# Tuning a minibinder against TsaE

The target is TsaE from Planctomycetota, a protein involved in making the tRNA modification threonylcarbamoyladenosine.

Target sequence: MSEQTLHKSINFSVDSETGSESVGLAIARLLKPGDVIALQGNLGAGKTRLVRAIATNLGVPEEEISSPTFVLIKQYQGDLTIYHFDTYRLGDADEFTALGADELLFGDGVCLIEWADRVAELLPKDHLRIELTATGETSRSYKLTSSGARSHSLLTDLAASLKNCPTVDLH

Starting 72-residue binder: MSEEEAKKILIEMASELQKMLKQNKGSSDKKAQILKKLLSRFKESAEKGSISELIQFFKLLLKQFIKLIKRR

Predicted complex (target, then binder):
């Protein structure tokens, strides 16, 4: 009964842009088809920069990557298909569903969702949540939470990878 | 074809989809109402988005329109 509600989490911080880029690289190397990453954090916390770091390390040209604030969803093609969501201007959850977002979320692409708390109840149970907080001009605090078998595996592998990263302060 | 000409065509197509939804579904169909609202957002976005972004957005809306029409 309670195993289905068990979450795992890690916390870490970076104090440089190089550290932030290292986090994106580490995630990109571990992503598999079907992964869902829910990004949360205030304006300026670095959500879009993290998406850019992930997508460029999956082979997407940097100039193609921008937050889809007005169009809500963009698709990139790299080593994996990436669906980049920005739900900031979403009117309600019914608009999210009407766009066919559920087909994308439960499909074979990788979903990177900015402002994901606005659609939290619509996300697959098994996803990785990333809470990003700006703690200075170039410093960021991360809390990552996994909620299912695949996201637990992703979180475990990510923690191991970050231990070897001198620009990341794993807690 | 210029980017502005392409945008104008996409806006006209979005307007035609809205007309078809009004004619075929009526105001009480919730999915049709939401899709008409999203098509309006598409037209508002056309002034700010690149043609490639607008094409991707339109493809999503068209897919949902086709699914809605096929329910009949």
């Amino acid at each position: 009964m309670s195993e289905q509600t068990l979450h795992k989490s890690i916390n870490f911080s970076v104090d440089s842009e190089t550290g932030s880029e290292s986090v994106g690289l580490a995630i990109a190397r571990l992503l598999k088809p079907g992964d869902v990453i829910a990004l949360q954090g205030n304006l300026g916390a670095g959500k879009t920069r993290l998406v850019r770091a992930i997508a460029t390390n999956l082979g997407v040209p940097e100039e193609e990557i921008s937050s889809p604030t007005f169009v809500l969803i963009k698709q990139y093609q790299g080593d994996l298909t990436i669906y980049h969501f920005d739900t900031y201007r979403l009117g309600d959850a019914d608009e999210f569903t009407a766009l066919g977002a559920d087909e994308l979320l439960f499909g074979d692409g990788v979903c990177l969702i900015e402002w994901a708390d606005r659609v939290a109840e619509l996300l697959p149970k098994d996803h990785l949540r990333i809470e990003l907080t700006a703690t200075g001009e170039t410093s960021r605090s991360y809390k990552l939470t996994s909620s299912g078998a695949r996201s637990h595996s992703l979180l475990t592998d990510l923690a191991a990878s970050l231990k070897n990263c001198p620009t990341v302060d794993l807690h | 074809m210029s980017e502005e000409e392409a945008k104008k065509i996409l806006i006209e197509m979005a307007s035609e989809l809205q007309k078809m939804l009004k004619q075929n579904k009526g105001s009480s169909d919730k999915k049709a109402q939401i899709l008409k609202k999203l098509l309006s957002r598409f037209k508002e976005s056309a002034e700010k988005g690149s043609i490639s972004e607008l094409i991707q957005f339109f493809k999503l809306l068209l897919k949902q329109f086709i699914k809605l029409i096929k329910r009949r």

The site includes a strand bearing Ile73, Lys74 and Gln75, loop residues such as Phe70, Val71, Arg89 and Asp92, and helical positions where the acidic Asp94, Glu95 and Glu103 accompany Ala98 and Leu99. The binder faces it with its second and third helices.

All structures and effects on binding described here are computed, not measured. Each variant is built on the running best, initially the starting design, and its mutations are kept only if it comes out ahead.

## Isoleucine 34 to tyrosine and glutamate 53 to tyrosine

What do these two mutations do to the binder's predicted binding?

Prediction: They impair it.

The binder's Ile34 rests against the target's Asp94, Glu95 and Ala98, while its Glu53 forms a salt bridge with Lys74. The variant has no reliable placement. Crowding at 34 or the lost charge at 53 could be responsible.

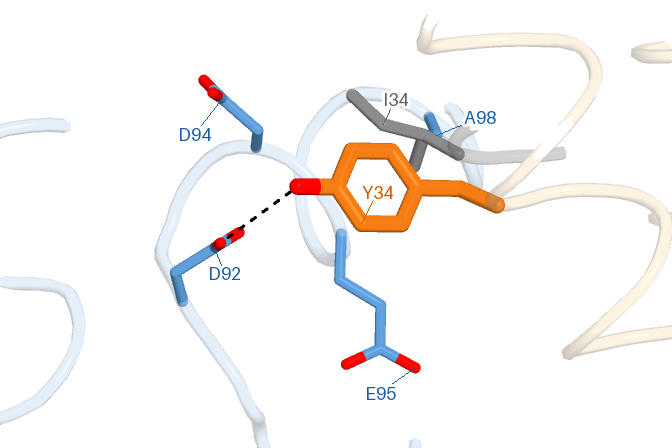
Isoleucine 34 to tyrosine near Asp94, Glu95 and Ala98, with the old side chain gray, the new one orange and target residues blue. Here and below, any dashes link polar atoms that lie close in one sampled model; the discussion ignores those that don't recur across predictions.

## Lysine 48 to proline and phenylalanine 57 to leucine

Does this pair compromise modelled recognition of the target?

Prediction: Yes, recognition is compromised.

Lys48 on the binder lies against the target's Phe70, and Phe57 against Val71. How the variant would sit is uncertain. Proline may disrupt the second helix, and leucine offers less surface than phenylalanine.

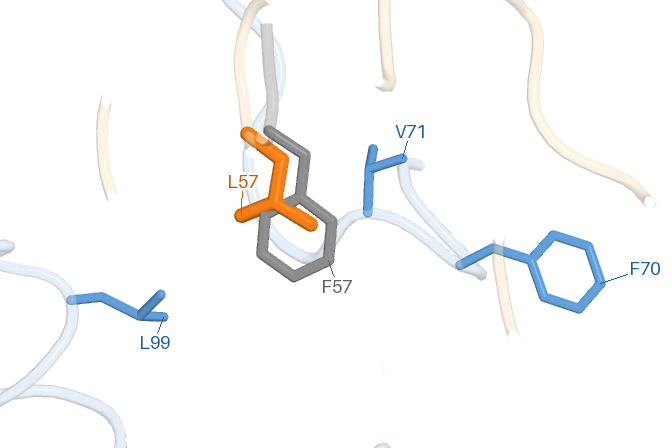
Phenylalanine 57 to leucine, with the target's Phe70, Val71 and Leu99.

## Leucine 38 to arginine

Gain, loss or no change from this mutation?

Prediction: A large loss.

The binder's Leu38 nestles against the target's Glu95, Ala98 and Leu99, and with arginine no convincing complex emerges. Despite the acids nearby, this spot is probably too greasy and enclosed for a charge.

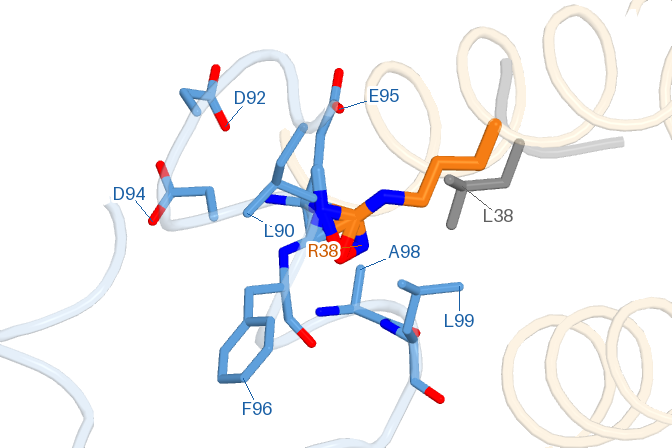
Leucine 38 to arginine, with the target's Glu95, Ala98 and Leu99.

## Leucine 38 to tyrosine and glutamine 64 to valine

True or false: this variant would outperform the running best?

Prediction: False, the two would roughly tie.

The binder's Tyr38 keeps contact with the target's Glu95 and Leu99 and adds a hydrogen bond to Glu95. Val64 touches Leu99, but both positions give up Ala98. Salt bridges from the binder's Arg41 to Glu95 and Lys63 to Glu103 also disappear, so gains and losses may cancel. Neither mutation is kept.

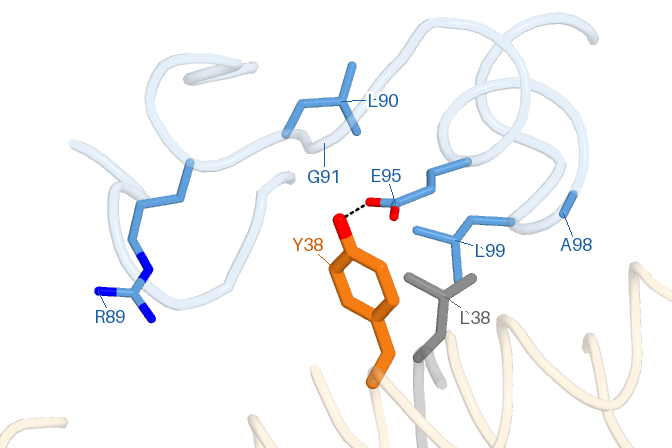
Leucine 38 to tyrosine, with the target's Arg89, Glu95 and Leu99.

## Leucine 38 to asparagine and arginine 41 to lysine

Is this variant expected to hold the target as well as before?

Prediction: No, it holds on less well.

The binder's Arg41 bridges to the target's Glu95, hydrogen bonds to the Arg89 backbone and touches Leu72. Lysine has fewer hydrogen bond donors, and asparagine makes position 38 polar. With the new arrangement unresolved, either could matter.

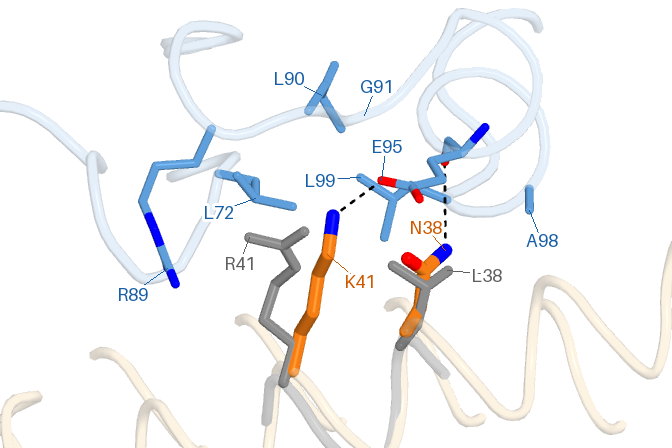
Leucine 38 to asparagine and arginine 41 to lysine, with the target's Arg89, Glu95 and Leu99.

## Leucine 60 to tyrosine

How does this mutation affect computed binding?

Prediction: It weakens binding.

Leu60 on the binder's third helix meets the target's Ile73. The tyrosine variant cannot be positioned with confidence, perhaps because its ring is too bulky for this hydrophobic contact.

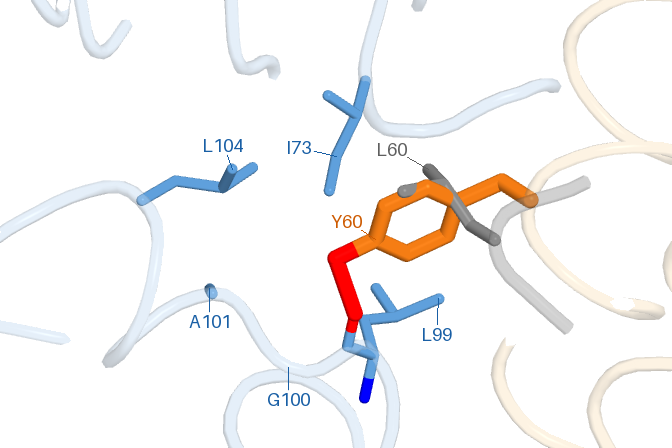
Leucine 60 to tyrosine, with the target's Ile73, Leu99 and Leu104.

## Isoleucine 34 to glutamate and leucine 38 to glycine

Does modelled recognition suffer with these mutations?

Prediction: Yes, it suffers.

Both original binder residues cover the target helix around Glu95 and Ala98. No dependable binding mode replaces that arrangement. Glutamate could repel Asp94 and Glu95, while glycine removes a side chain and tends to loosen helices.

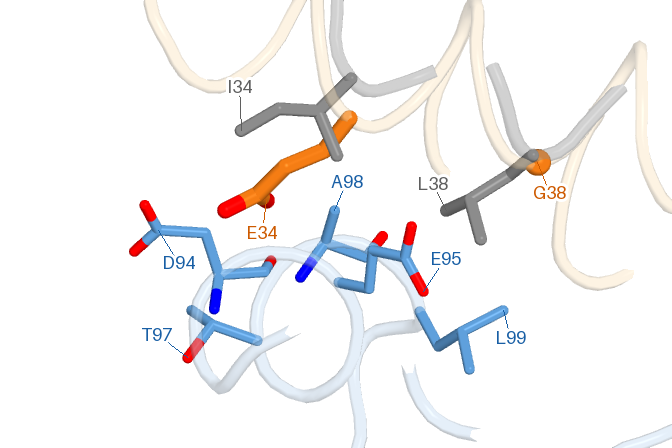
Isoleucine 34 to glutamate and leucine 38 to glycine, laid onto the earlier design's pose near the target's Asp94, Glu95 and Leu99.

## Leucine 61 to lysine and lysine 63 to arginine

Is this pair a gain, a loss or neither?

Prediction: A heavy loss.

The binder's Leu61 only grazes the target's Leu99, and Lys63 pairs with Glu103. The variant's position is unclear, and these contacts hardly explain so large a drop. Lysine at 61 might disturb the binder's own core.

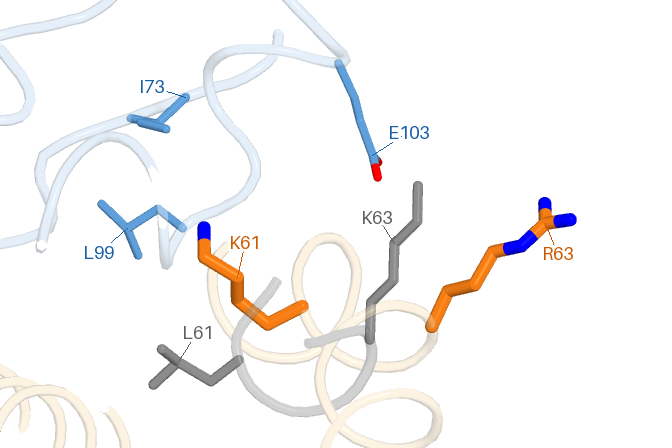
Leucine 61 to lysine and lysine 63 to arginine, laid onto the earlier design's pose near the target's Ile73, Leu99 and Glu103.

## Lysine 37 to arginine and leucine 60 to isoleucine

True or false: this variant would beat the running best?

Prediction: True, it would beat it.

The binder's Lys37 bridges to the target's Glu95 alone, whereas arginine's broad charged tip also reaches Asp92. Ile60 retains Ile73 and adds Leu99. Either or both may help, and both enter the new running best.

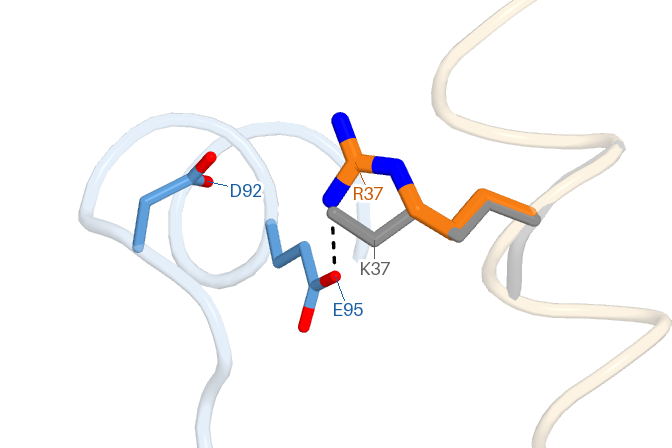
Lysine 37 to arginine, with the target's Asp92 and Glu95.

## Isoleucine 60 to tyrosine

Is the binder's expected grip as good after this mutation?

Prediction: No, it is weaker.

The binder's Tyr60 still meets the target's Ile73 but trades Leu99 for Leu104. Tyrosine has now lost to both leucine and isoleucine, suggesting that a compact aliphatic side chain fits better.

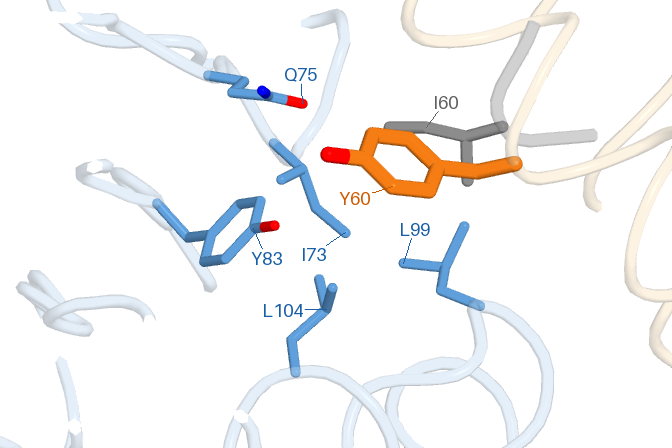
Isoleucine 60 to tyrosine, with the target's Ile73, Leu99 and Leu104.

## Serine 45 to valine

What does this mutation do to predicted binding?

Prediction: It leaves binding about the same.

The binder's Ser45 touches the target's Phe70 and hydrogen bonds to its backbone. Valine keeps only the packing, so the bond seems dispensable or offset by a greasier contact. Serine stays.

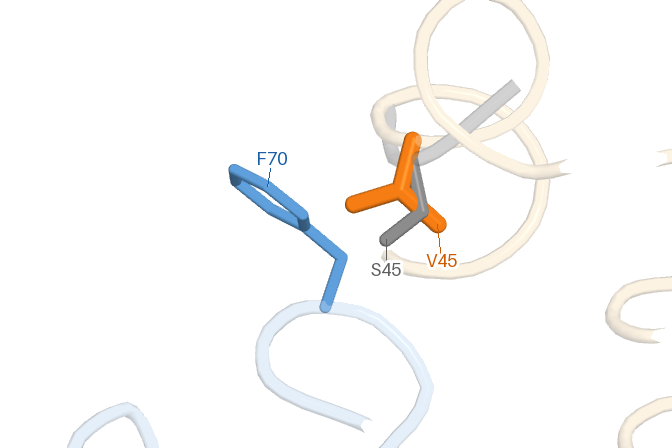
Serine 45 to valine beside the target's Phe70.

## Arginine 41 to alanine and isoleucine 60 to threonine

Do these mutations compromise computed recognition?

Prediction: Yes, severely.

No trustworthy complex is found. Alanine cannot reproduce the links from the binder's Arg41 to the target's Glu95 and Arg89 backbone, and threonine brings a hydroxyl toward Ile73 and Leu99. Their separate costs are unknown.

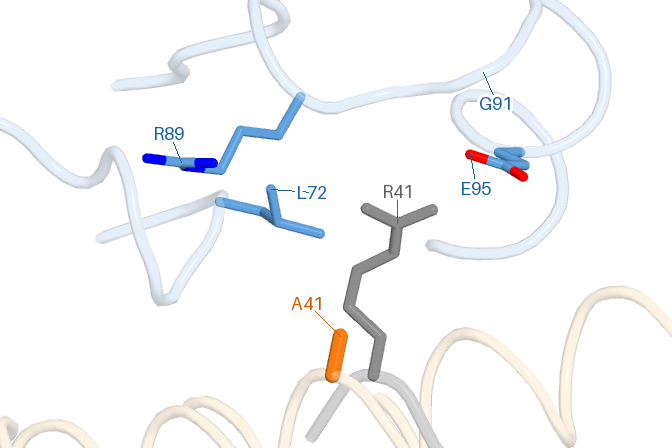
Arginine 41 to alanine, with the target's Leu72, Arg89 and Glu95.

## Glutamine 64 to serine

Gain, loss or no change here?

Prediction: Loss.

The binder's Gln64 leans on the target's Leu99. Serine gives that up for a hydrogen bond to the Ala98 backbone, apparently a poor exchange for covering a hydrophobic side chain.

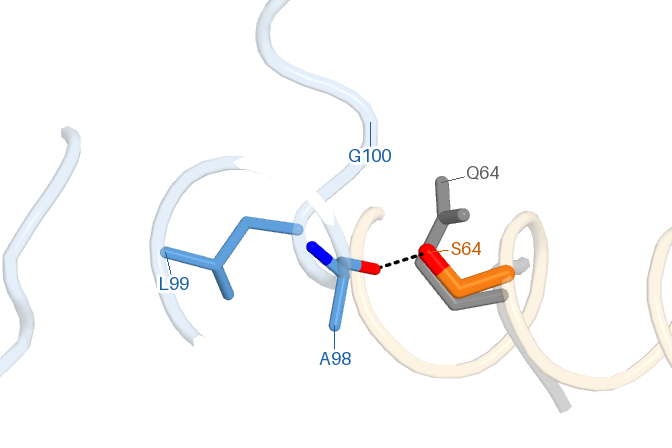
Glutamine 64 to serine, with the target's Ala98, Leu99 and Gly100.

## Isoleucine 34 to alanine

True or false: this variant would outdo the running best?

Prediction: True, it would come out ahead.

The binder's Ala34 still touches the target's Asp94 and Glu95 but loses Ala98, so added contact is not the explanation. Alanine may relieve crowding or steady the binder's helix. It joins the running best.

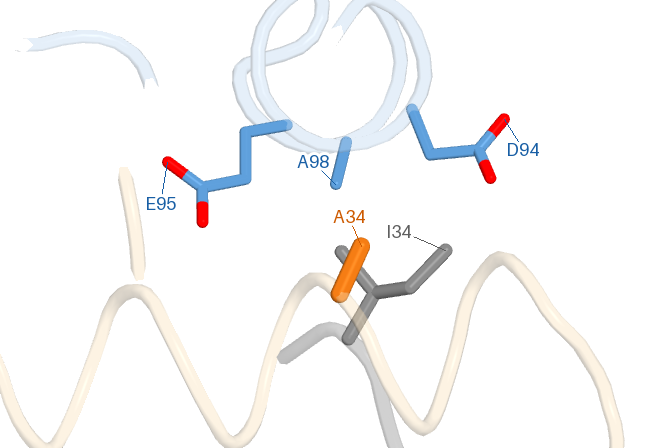
Isoleucine 34 to alanine, with the target's Asp94, Glu95 and Ala98.

## Lysine 31 to isoleucine and glutamate 53 to aspartate

Should this variant still hold the target as well as before?

Prediction: Yes, and even better.

The binder's Lys31 merely brushes the target's Thr97 and Ala98, while isoleucine settles against both and Asp94. The shorter Asp53 preserves the Val71 contact and Lys74 salt bridge, and also packs against Lys74. Although the binder's Leu38 loses Ala98, closer packing at either site may outweigh that. Both mutations carry forward.

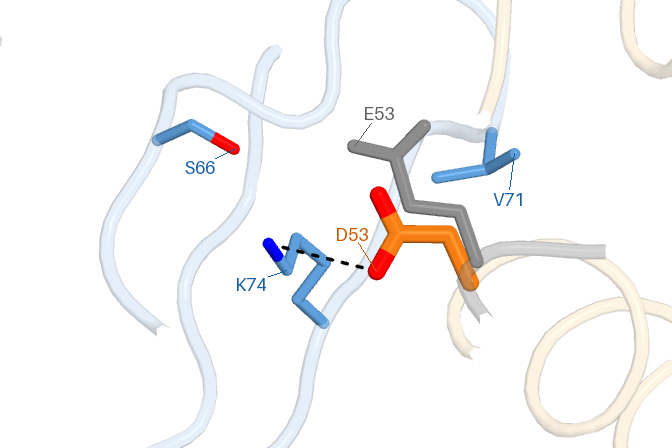
Glutamate 53 to aspartate, with the target's Ser66, Val71 and Lys74.

## Phenylalanine 57 to methionine and glutamine 64 to serine

What effect does this pair have on modelled binding?

Prediction: It impairs binding.

The binder's Met57 keeps the target's Val71 and adds Leu72. Ser64 abandons Leu99 and Gly100 for the Ala98 backbone. Serine was already unfavorable alone, so methionine's own effect remains uncertain.

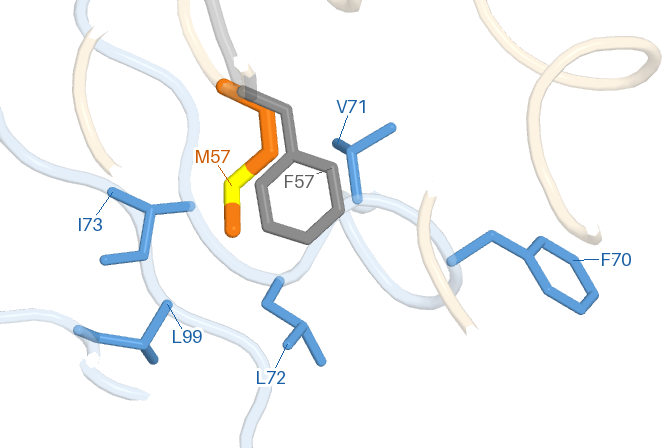
Phenylalanine 57 to methionine, with the target's Val71 and Leu72.

## Leucine 35 to alanine and lysine 48 to phenylalanine

Is predicted recognition harmed by these mutations?

Prediction: Yes, it falls sharply.

The contacts do not explain this. The binder's position 35 skims the target's Ala98 before and after, position 48 stays on Phe70, and the binder's Leu38 and Phe57 even gain contacts. Removing Leu35 might weaken the binder's internal packing.

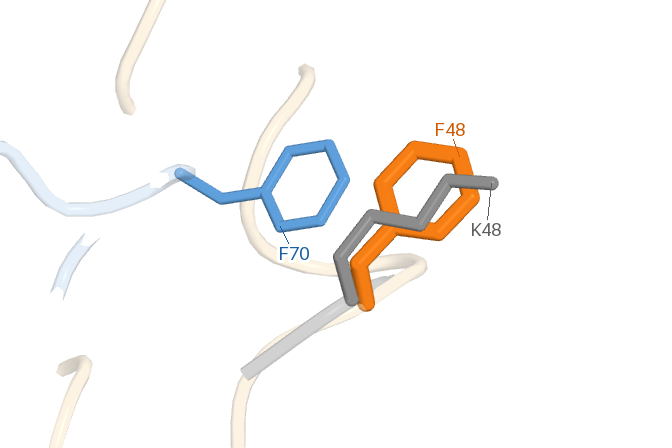
Lysine 48 to phenylalanine beside the target's Phe70.

## Alanine 34 to leucine and leucine 38 to glutamate

Does this pair bring a gain, a loss or no change?

Prediction: A steep loss.

The binder's Ala34 sits against the target's Asp94 and Glu95, and Leu38 against Glu95 and Leu99. The variant finds no credible fit. Leucine restores bulk at 34, and glutamate at 38 would place a negative charge beside Glu95. Either could be costly.

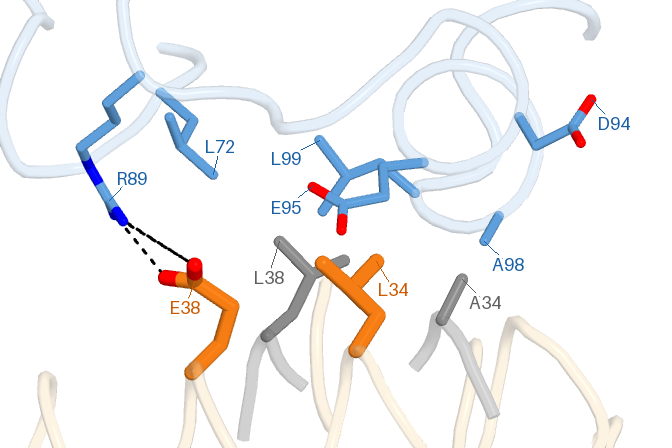
Alanine 34 to leucine and leucine 38 to glutamate, with the target's Asp94, Glu95 and Leu99.

## The resulting design

The best design overall combines lysine 31 to isoleucine, isoleucine 34 to alanine, lysine 37 to arginine, glutamate 53 to aspartate and leucine 60 to isoleucine. It is predicted to bind far better than the start, with a confidently modelled interface.

Final sequence: MSEEEAKKILIEMASELQKMLKQNKGSSDKIAQALKRLLSRFKESAEKGSISDLIQFFKILLKQFIKLIKRR

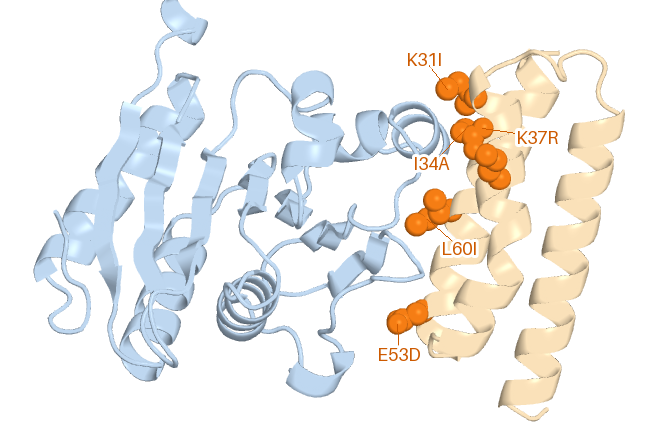
The final complex, with the target pale blue, the binder pale orange and side chains that differ from the start as orange spheres.

## What TsaE wants from a binder

The predictions favor positive charges facing the target's acids, arranged around a hydrophobic center. On the binder's second helix, Arg37 spans the target's Asp92 and Glu95, while Arg41 ties Glu95 to the Arg89 backbone. Between neighboring turns, position 34 does best with alanine, and Ile31 covers Asp94, Thr97 and Ala98. Position 38 suits leucine against Leu99, though tyrosine is tolerated in one pairing.

On the third helix, the favored design places Phe57 on the target's Val71, a compact Ile60 on Ile73 and Leu99, and Gln64 within reach of Leu99. Complementary charges line the edges, with the binder's Asp53 meeting Lys74, Lys67 meeting Glu103 and, back on the second helix, Glu44 meeting Arg89. The mutations at 31, 37, 53 and 60 were only favored in pairs, so their individual worth is unknown.

The clearest things to avoid are arginine at 38, tyrosine at 60 and serine at 64, each predicted to weaken binding alone. Paired mutations also argue for caution in replacing Arg41, making position 38 tiny or acidic, or altering Leu35 and Leu61, even though those two leucines scarcely touch the target.